# Nanobody substitutions against an ArsR family transcriptional regulator

The target is an ArsR family transcriptional regulator from Thermoprotei.

Target sequence: MRATWRSLPLHVVILELVEMKGGSLTDRELYESVRAVYDISYTEMLKALMKLELQGKLKVSTAKEGTLIVELLQNK

Starting nanobody, numbered sequentially along the chain: EVQLVESGGGLVQPGGSLRLSCAASGYTLSTANTGWYRQAPGKGREFVAAIDDDGGTYYADSVKGRFTISRDNSKNTVYLQMNSLRAEDTAVYYCAAIDVRYGYKKYWGQGTQVTVSS

All complexes here are computer models, and every binding outcome is predicted from them rather than measured.

## Step 1: Asp52Trp

The binder's Asp52, in CDR2, only grazes target Lys51 and Leu54. What does a large aromatic side chain do here?

Prediction: Binding is weaker than for the starting design, which remains the working design. Tryptophan rests against both target residues, but binder Asp53 and Asp54 lose their salt bridges to Lys51. The added surface probably does not repay that loss.

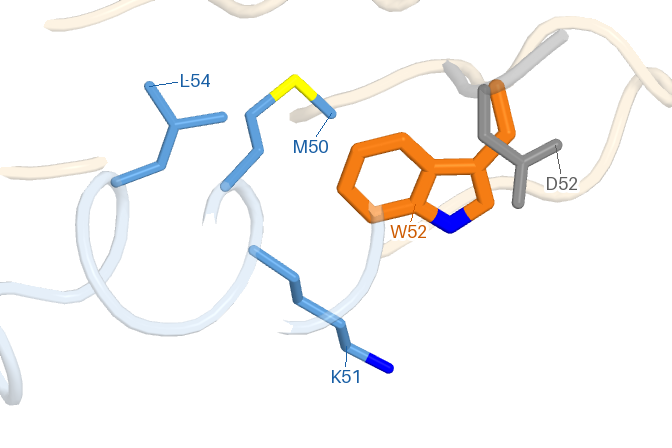
Asp52Trp near target Met50, Lys51 and Leu54, with the old binder laid onto the new pose, the old side chain gray, the new one orange and target residues blue. Only one of the repeated predictions is pictured each time, with dashes for its possible hydrogen bonds; the text follows the consensus of the predictions, so the two can differ.

## Step 2: Tyr104Phe

In CDR3, Tyr104 lies against target Leu46, Leu49, Met50, Val60 and Leu68 and hydrogen-bonds to target Glu53. What happens when its hydroxyl is removed?

Prediction: Binding is much weaker, and the complex cannot be modelled reliably. Since phenylalanine keeps the ring, the hydroxyl and its hydrogen bond appear to matter. Tyr104 stays.

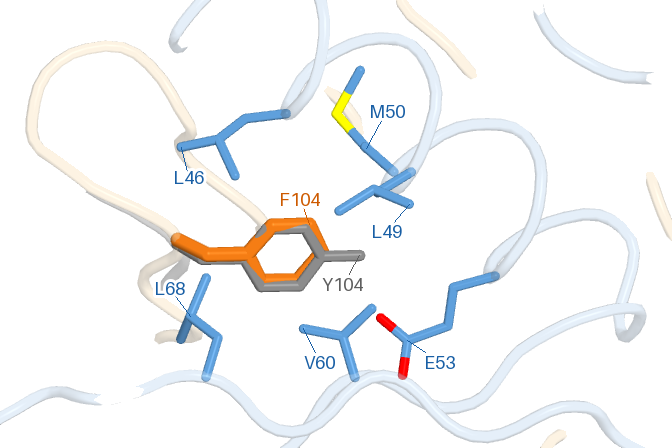
Tyr104Phe with target Leu46, Leu49, Met50, Glu53, Val60 and Leu68.

## Step 3: Lys106Thr

Lys106 in CDR3 runs alongside target Glu53, forms a salt bridge with it and hydrogen-bonds to the backbone of target Val60. How does a short, neutral side chain compare?

Prediction: Threonine makes binding much weaker, with no dependable placement of the binder. It likely lacks the reach and charge that these contacts need, and lysine is retained.

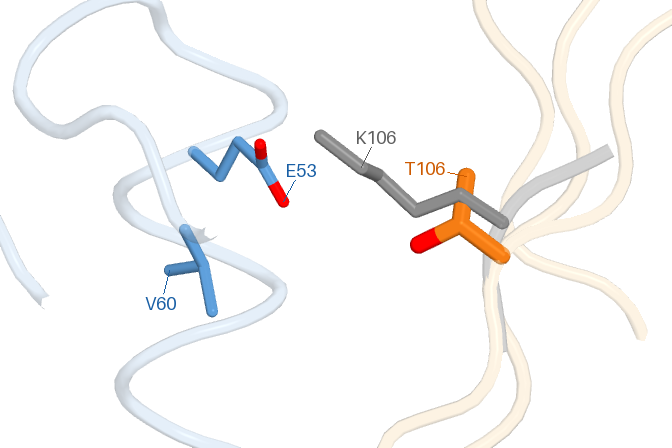
Lys106Thr with target Glu53 and Val60.

## Step 4: Gly103Arg

Gly103 in CDR3 makes only faint contact with target Leu46. What follows from giving it a long, charged side chain?

Prediction: Binding weakens, so glycine stays. The modelled arrangement is too uncertain to explain why, though the loop may need glycine's flexibility or small size.

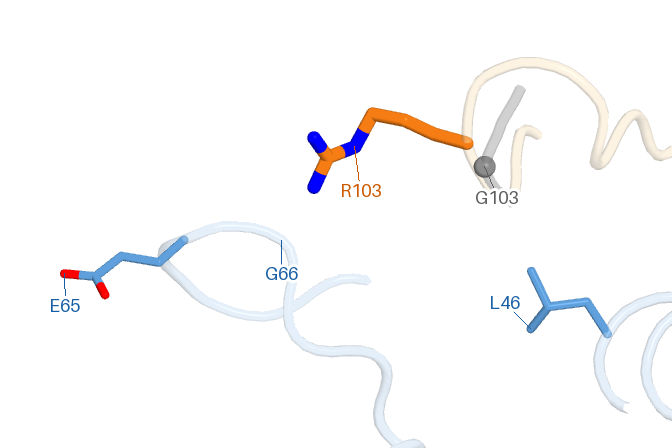
Gly103Arg with target Leu46, Glu65 and Gly66.

## Step 5: Asp53Glu

The binder's Asp53, in CDR2, forms a salt bridge with target Lys51. What is the effect of lengthening the acid by one carbon?

Prediction: Binding is essentially unchanged, and the working design keeps aspartate. The glutamate only brushes target Met50, and neither it nor binder Asp54 pairs with Lys51. Binder Tyr104 gains a hydrogen bond to the Met50 backbone, which may offset the loss.

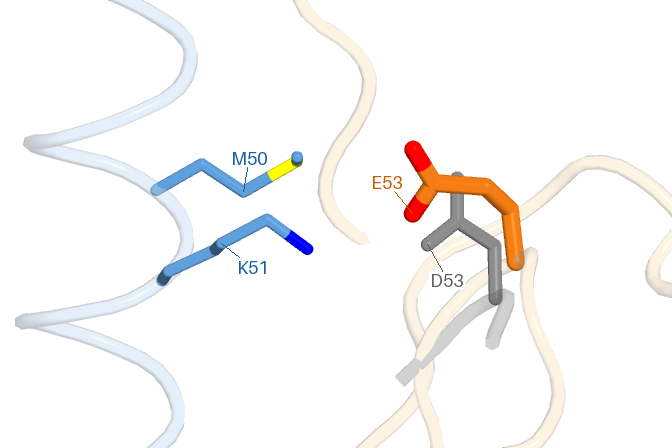
Asp53Glu with target Met50 and Lys51.

## Step 6: Thr34Val

Thr34 in CDR1 is at the edge of contact with target Leu54. How does a nonpolar residue of similar shape fare?

Prediction: Binding is stronger, and Thr34Val enters the working design. Valine is just as marginal a neighbour of Leu54, but binder Tyr104 gains a hydrogen bond to the backbone of target Met50. The benefit may be indirect, through the way the binder's loops settle.

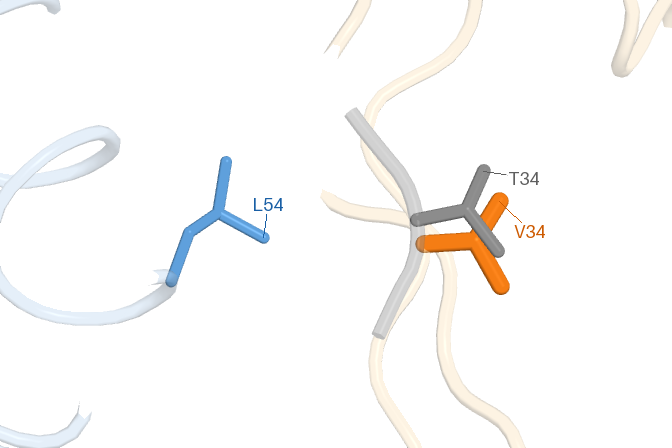
Thr34Val with target Leu54.

## Step 7: Ile98Pro

Ile98 in CDR3 sits against target Met50, Glu53 and Leu54. What changes with proline's compact ring?

Prediction: The result is weaker binding, so isoleucine is kept. Proline still meets Met50 and Leu54 but misses Glu53. Binder Asn33 also leaves Met50, and binder Asp52 loses a salt bridge that it makes with target Lys51 in the working design. Proline probably fills this space less well and may alter the loop.

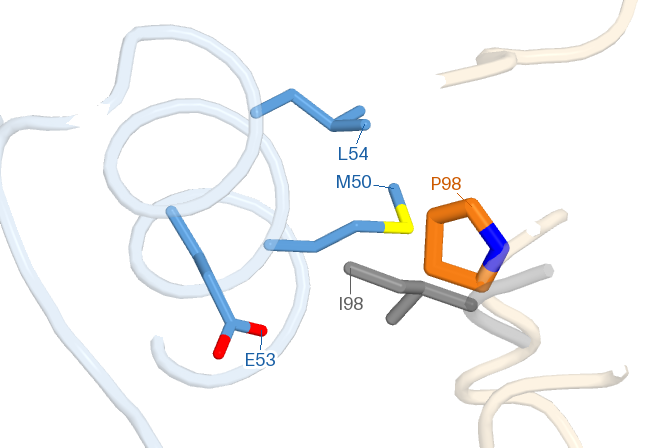
Ile98Pro with target Met50, Glu53 and Leu54.

## Step 8: Tyr104Asn

Tyr104 now combines its nonpolar contacts with hydrogen bonds to target Glu53 and the Met50 backbone. Can a small amide take its place?

Prediction: Binding becomes much weaker, and no trustworthy complex emerges. Asparagine can form hydrogen bonds but presumably lacks the ring's reach and surface. Together with the phenylalanine result, this suggests that both ring and hydroxyl count. Tyrosine remains.

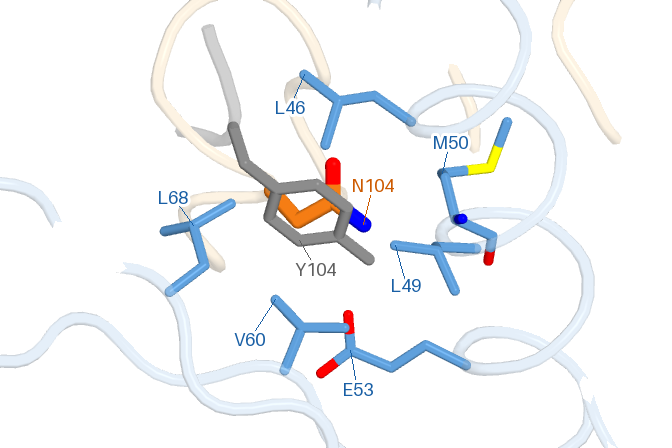
Tyr104Asn with target Leu46, Leu49, Met50, Glu53, Val60 and Leu68.

## Step 9: Asn33Tyr

Asn33 in CDR1 touches target Met50 and Leu54. How does a tyrosine do beside these nonpolar residues?

Prediction: Much weaker binding results, and the substitution is dropped. Tyrosine contacts target Lys47 and Met50 but gives up Leu54. The ring may be too large for the space that asparagine occupies.

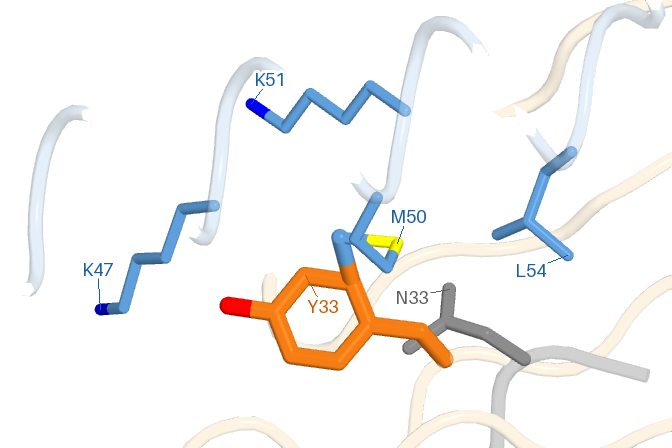
Asn33Tyr with target Lys47, Met50, Lys51 and Leu54.

## Step 10: Ala50Tyr

The binder's Ala50, in CDR2, rests against target Leu54. What happens when its methyl group grows into an aromatic side chain?

Prediction: Binding is much weaker, leaving alanine in place. Tyrosine reaches target Lys51, Leu54 and Gln55, and binder Tyr37 also comes against Leu54. These added contacts do not explain the decline, although crowding around Leu54 is a possibility.

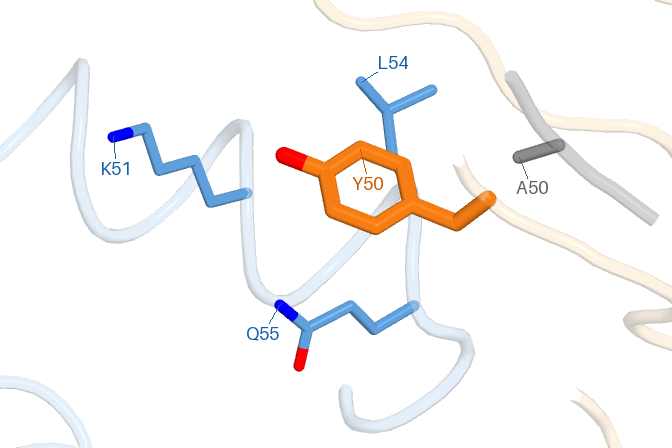
Ala50Tyr with target Lys51, Leu54 and Gln55.

## Step 11: Lys106Gly

Lys106 links the binder to target Glu53 and the Val60 backbone. What is the effect of removing its side chain altogether?

Prediction: With glycine, binding is much weaker and the binder's position is uncertain. As with threonine, the likely cause is the loss of a long, positively charged side chain. Lys106 stays.

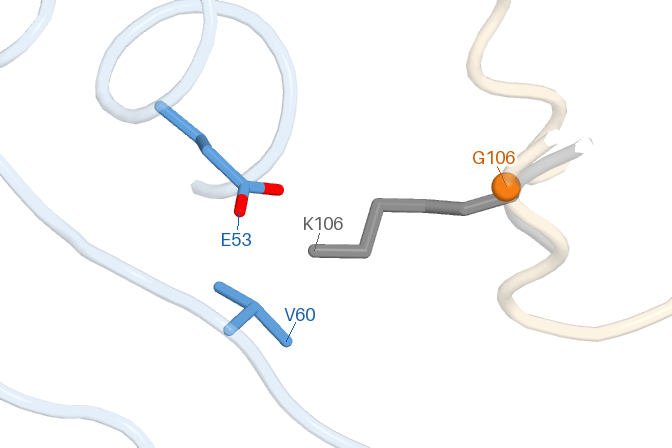
Lys106Gly with target Glu53 and Val60.

## Step 12: Ile98Lys

Ile98 contacts the target's nonpolar Met50 and Leu54 as well as its acidic Glu53. How does a positive charge fare in this mixed setting?

Prediction: Binding is much weaker, and Ile98 is retained. Lysine forms a salt bridge with Glu53 and still touches Met50, but loses Leu54. Binder Phe47 parts from target Gln55, and binder Tyr104 from target Leu46 and Leu49. Both substitutions here suggest that isoleucine's nonpolar fit matters, apparently more than an extra charge pair.

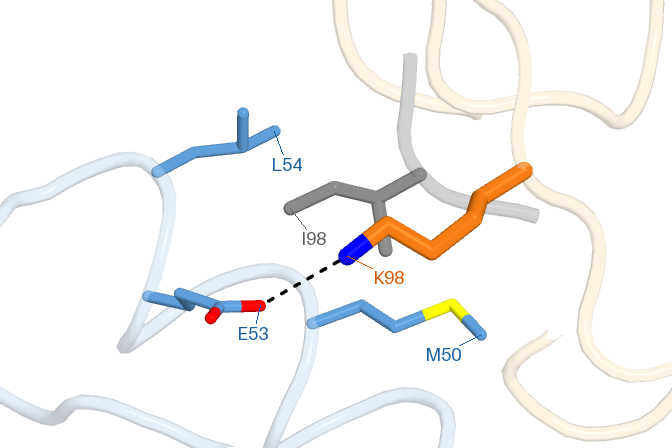
Ile98Lys with target Met50, Glu53 and Leu54.

## Step 13: Tyr104Lys

Tyr104 hydrogen-bonds to target Glu53 and the Met50 backbone from within a nonpolar patch. Can lysine, with a hydrocarbon stem and a charged tip, do the same job?

Prediction: Binding is much weaker, and modelling yields no convincing complex. A flexible, charged chain is probably a poor match for the surface that the ring covers. The working design keeps tyrosine.

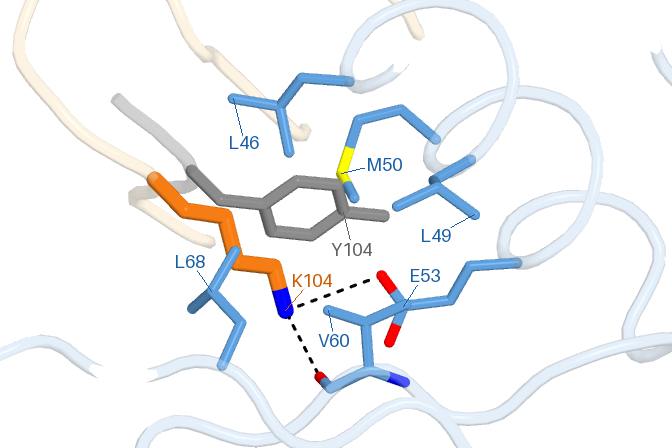
Tyr104Lys with target Leu46, Leu49, Met50, Glu53, Val60 and Leu68.

## Step 14: Asp53Glu

Binder Asp53 still pairs with target Lys51. What does glutamate do now that the working design carries Thr34Val?

Prediction: This time binding is stronger, and Asp53Glu is carried forward. The glutamate makes no persistent target contact, and binder Asp52 loses its salt bridge to Lys51, so the contacts do not account for the gain. Comparison with step 5 suggests that the effect depends on the surrounding sequence.

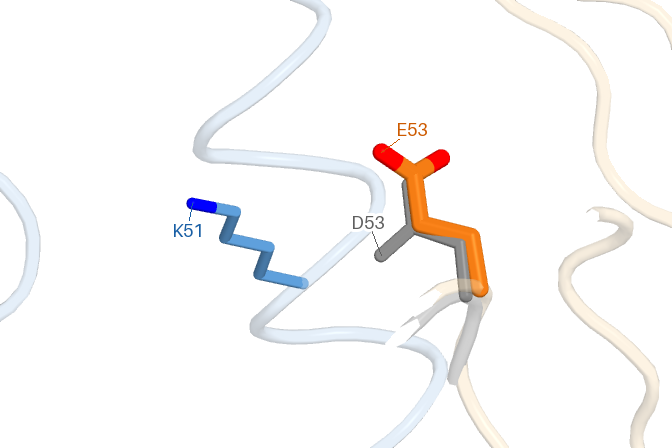
Asp53Glu with target Lys51.

## Step 15: Val100Phe

Val100 in CDR3 lies against Leu46, Lys47 and Met50 on the target's helix. What does a larger nonpolar side chain bring?

Prediction: Phenylalanine gives stronger binding and joins the working design. It keeps valine's partners and extends to target Thr43, and covering more of the helix plausibly explains the gain.

Elsewhere, binder Tyr37 hydrogen-bonds to the backbone of target Leu54, binder Asp52 regains its salt bridge with target Lys51, and binder Glu53 meets target Lys47. In exchange, binder Phe47 leaves target Gly56, and binder Tyr104 leaves target Leu46 and Leu49.

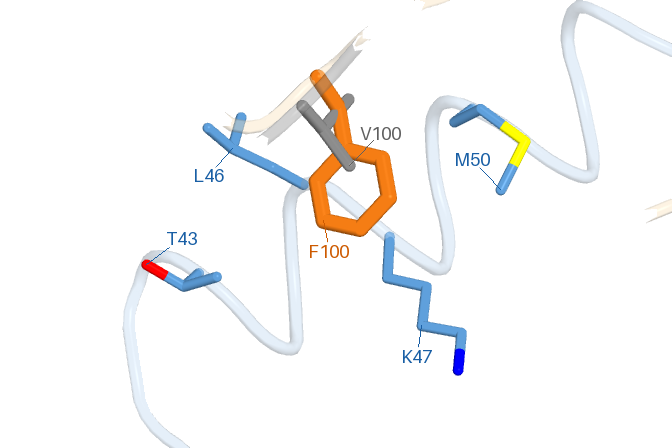
Val100Phe with target Thr43, Leu46, Lys47 and Met50.

## Step 16: Tyr104Asp

With Phe100 present, Tyr104 touches target Met50, Val60 and Leu68 and hydrogen-bonds to target Glu53. How does a short acid compare?

Prediction: Binding is much weaker, so tyrosine stays. Aspartate only skims target Val60, Ser61 and Thr62. Binder Phe100 trades target Lys47 for Leu49 and Val60, while binder Lys106 loses its close fit against target Glu53. Losing the ring and its hydrogen bond is the likely cause, perhaps worsened by repulsion between the acids.

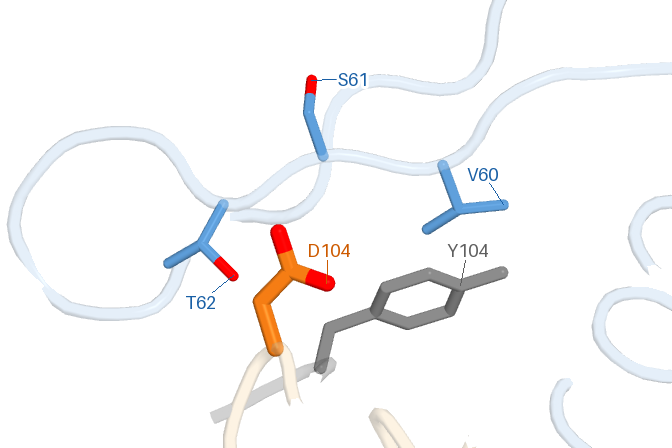
Tyr104Asp near target Val60, Ser61 and Thr62, with the old binder laid onto the new pose.

## Step 17: Tyr104Arg

Tyr104 offers a flat ring to target Met50, Val60 and Leu68 and a hydrogen bond to target Glu53. What about arginine, whose tip is also flat and donates hydrogen bonds?

Prediction: Arginine leads to much weaker binding and is not adopted. It forms a salt bridge with Glu53, touches Val60 and hydrogen-bonds to that residue's backbone, but loses Met50 and Leu68. Binder Glu53 and Phe100 also lose their close fit against target Lys47. The new polar contacts apparently cannot replace tyrosine's nonpolar coverage.

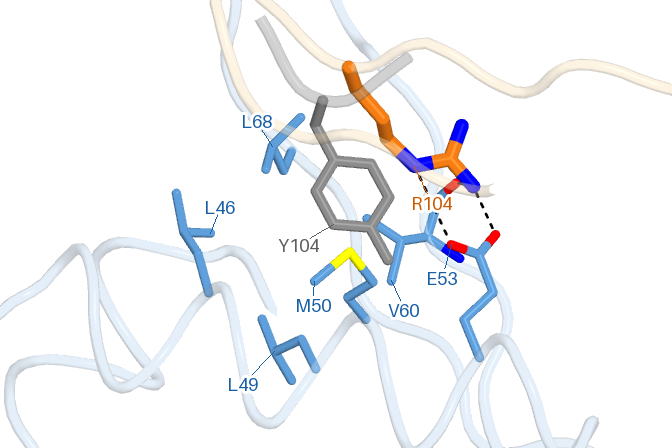
Tyr104Arg with target Leu46, Leu49, Met50, Glu53, Val60 and Leu68.

## Step 18: Asp54Leu

The binder's Asp54, in CDR2, now forms salt bridges with target Lys47 and Lys51. What happens with an uncharged residue of similar size?

Prediction: Binding is much weaker, and aspartate is kept. Leucine finds no lasting partner on the target, and binder Glu53 no longer lies against Lys47. Binder Phe47 regains target Gly56 and binder Arg101 moves away from the like charge of Lys47, but these changes seem too small to repay the lost salt bridges.

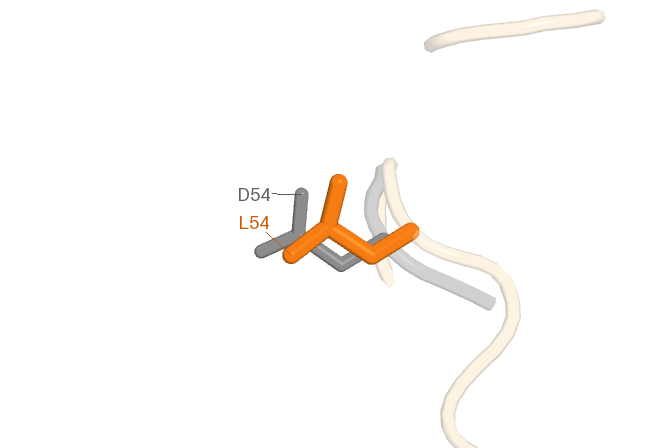
Asp54Leu, with the old binder laid onto the new pose and no target residue close enough to be drawn.

## The resulting design: Thr34Val + Asp53Glu + Val100Phe

The best design overall is the working design from step 15. Its predicted binding is much stronger than that of the starting nanobody, and its interface is modelled with confidence.

Final sequence: EVQLVESGGGLVQPGGSLRLSCAASGYTLSTANVGWYRQAPGKGREFVAAIDEDGGTYYADSVKGRFTISRDNSKNTVYLQMNSLRAEDTAVYYCAAIDFRYGYKKYWGQGTQVTVSS

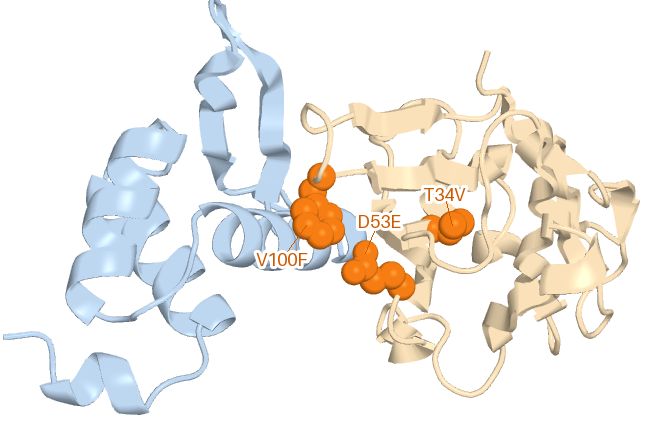
The whole final complex, with the target pale blue, the binder pale orange and the side chains that differ from the start as orange spheres.

## What this target wants from a binder

The predictions favor nonpolar coverage of the target helix around Met50 and Leu54. On the binder, that means isoleucine at 98 and phenylalanine at 100, with the modest Asn33 and Ala50 close by. Binder Tyr37, Phe47 and Tyr58 complete the contact around target Leu54 and Gln55, though they are untested. Valine is preferred to threonine at 34, probably for an indirect reason.

Around target Glu53 and Val60, the models favor a ring bearing a hydroxyl at binder position 104 and a long, positive side chain at 106. Every replacement tried for Tyr104 or Lys106 makes predicted binding much weaker.

Opposite target Lys47 and Lys51, they favor an acidic CDR2 of Asp52, Glu53 and Asp54. Binder Glu53 pairs with Lys47 in the final model, although its predicted advantage appears only once Val34 is present.

The predictions argue against large aromatics at binder positions 33, 50 and 52, proline or lysine at 98, arginine at 103 and loss of the acid at 54. They also discourage giving up nonpolar fit at 98 or 104 in exchange for a salt bridge to target Glu53.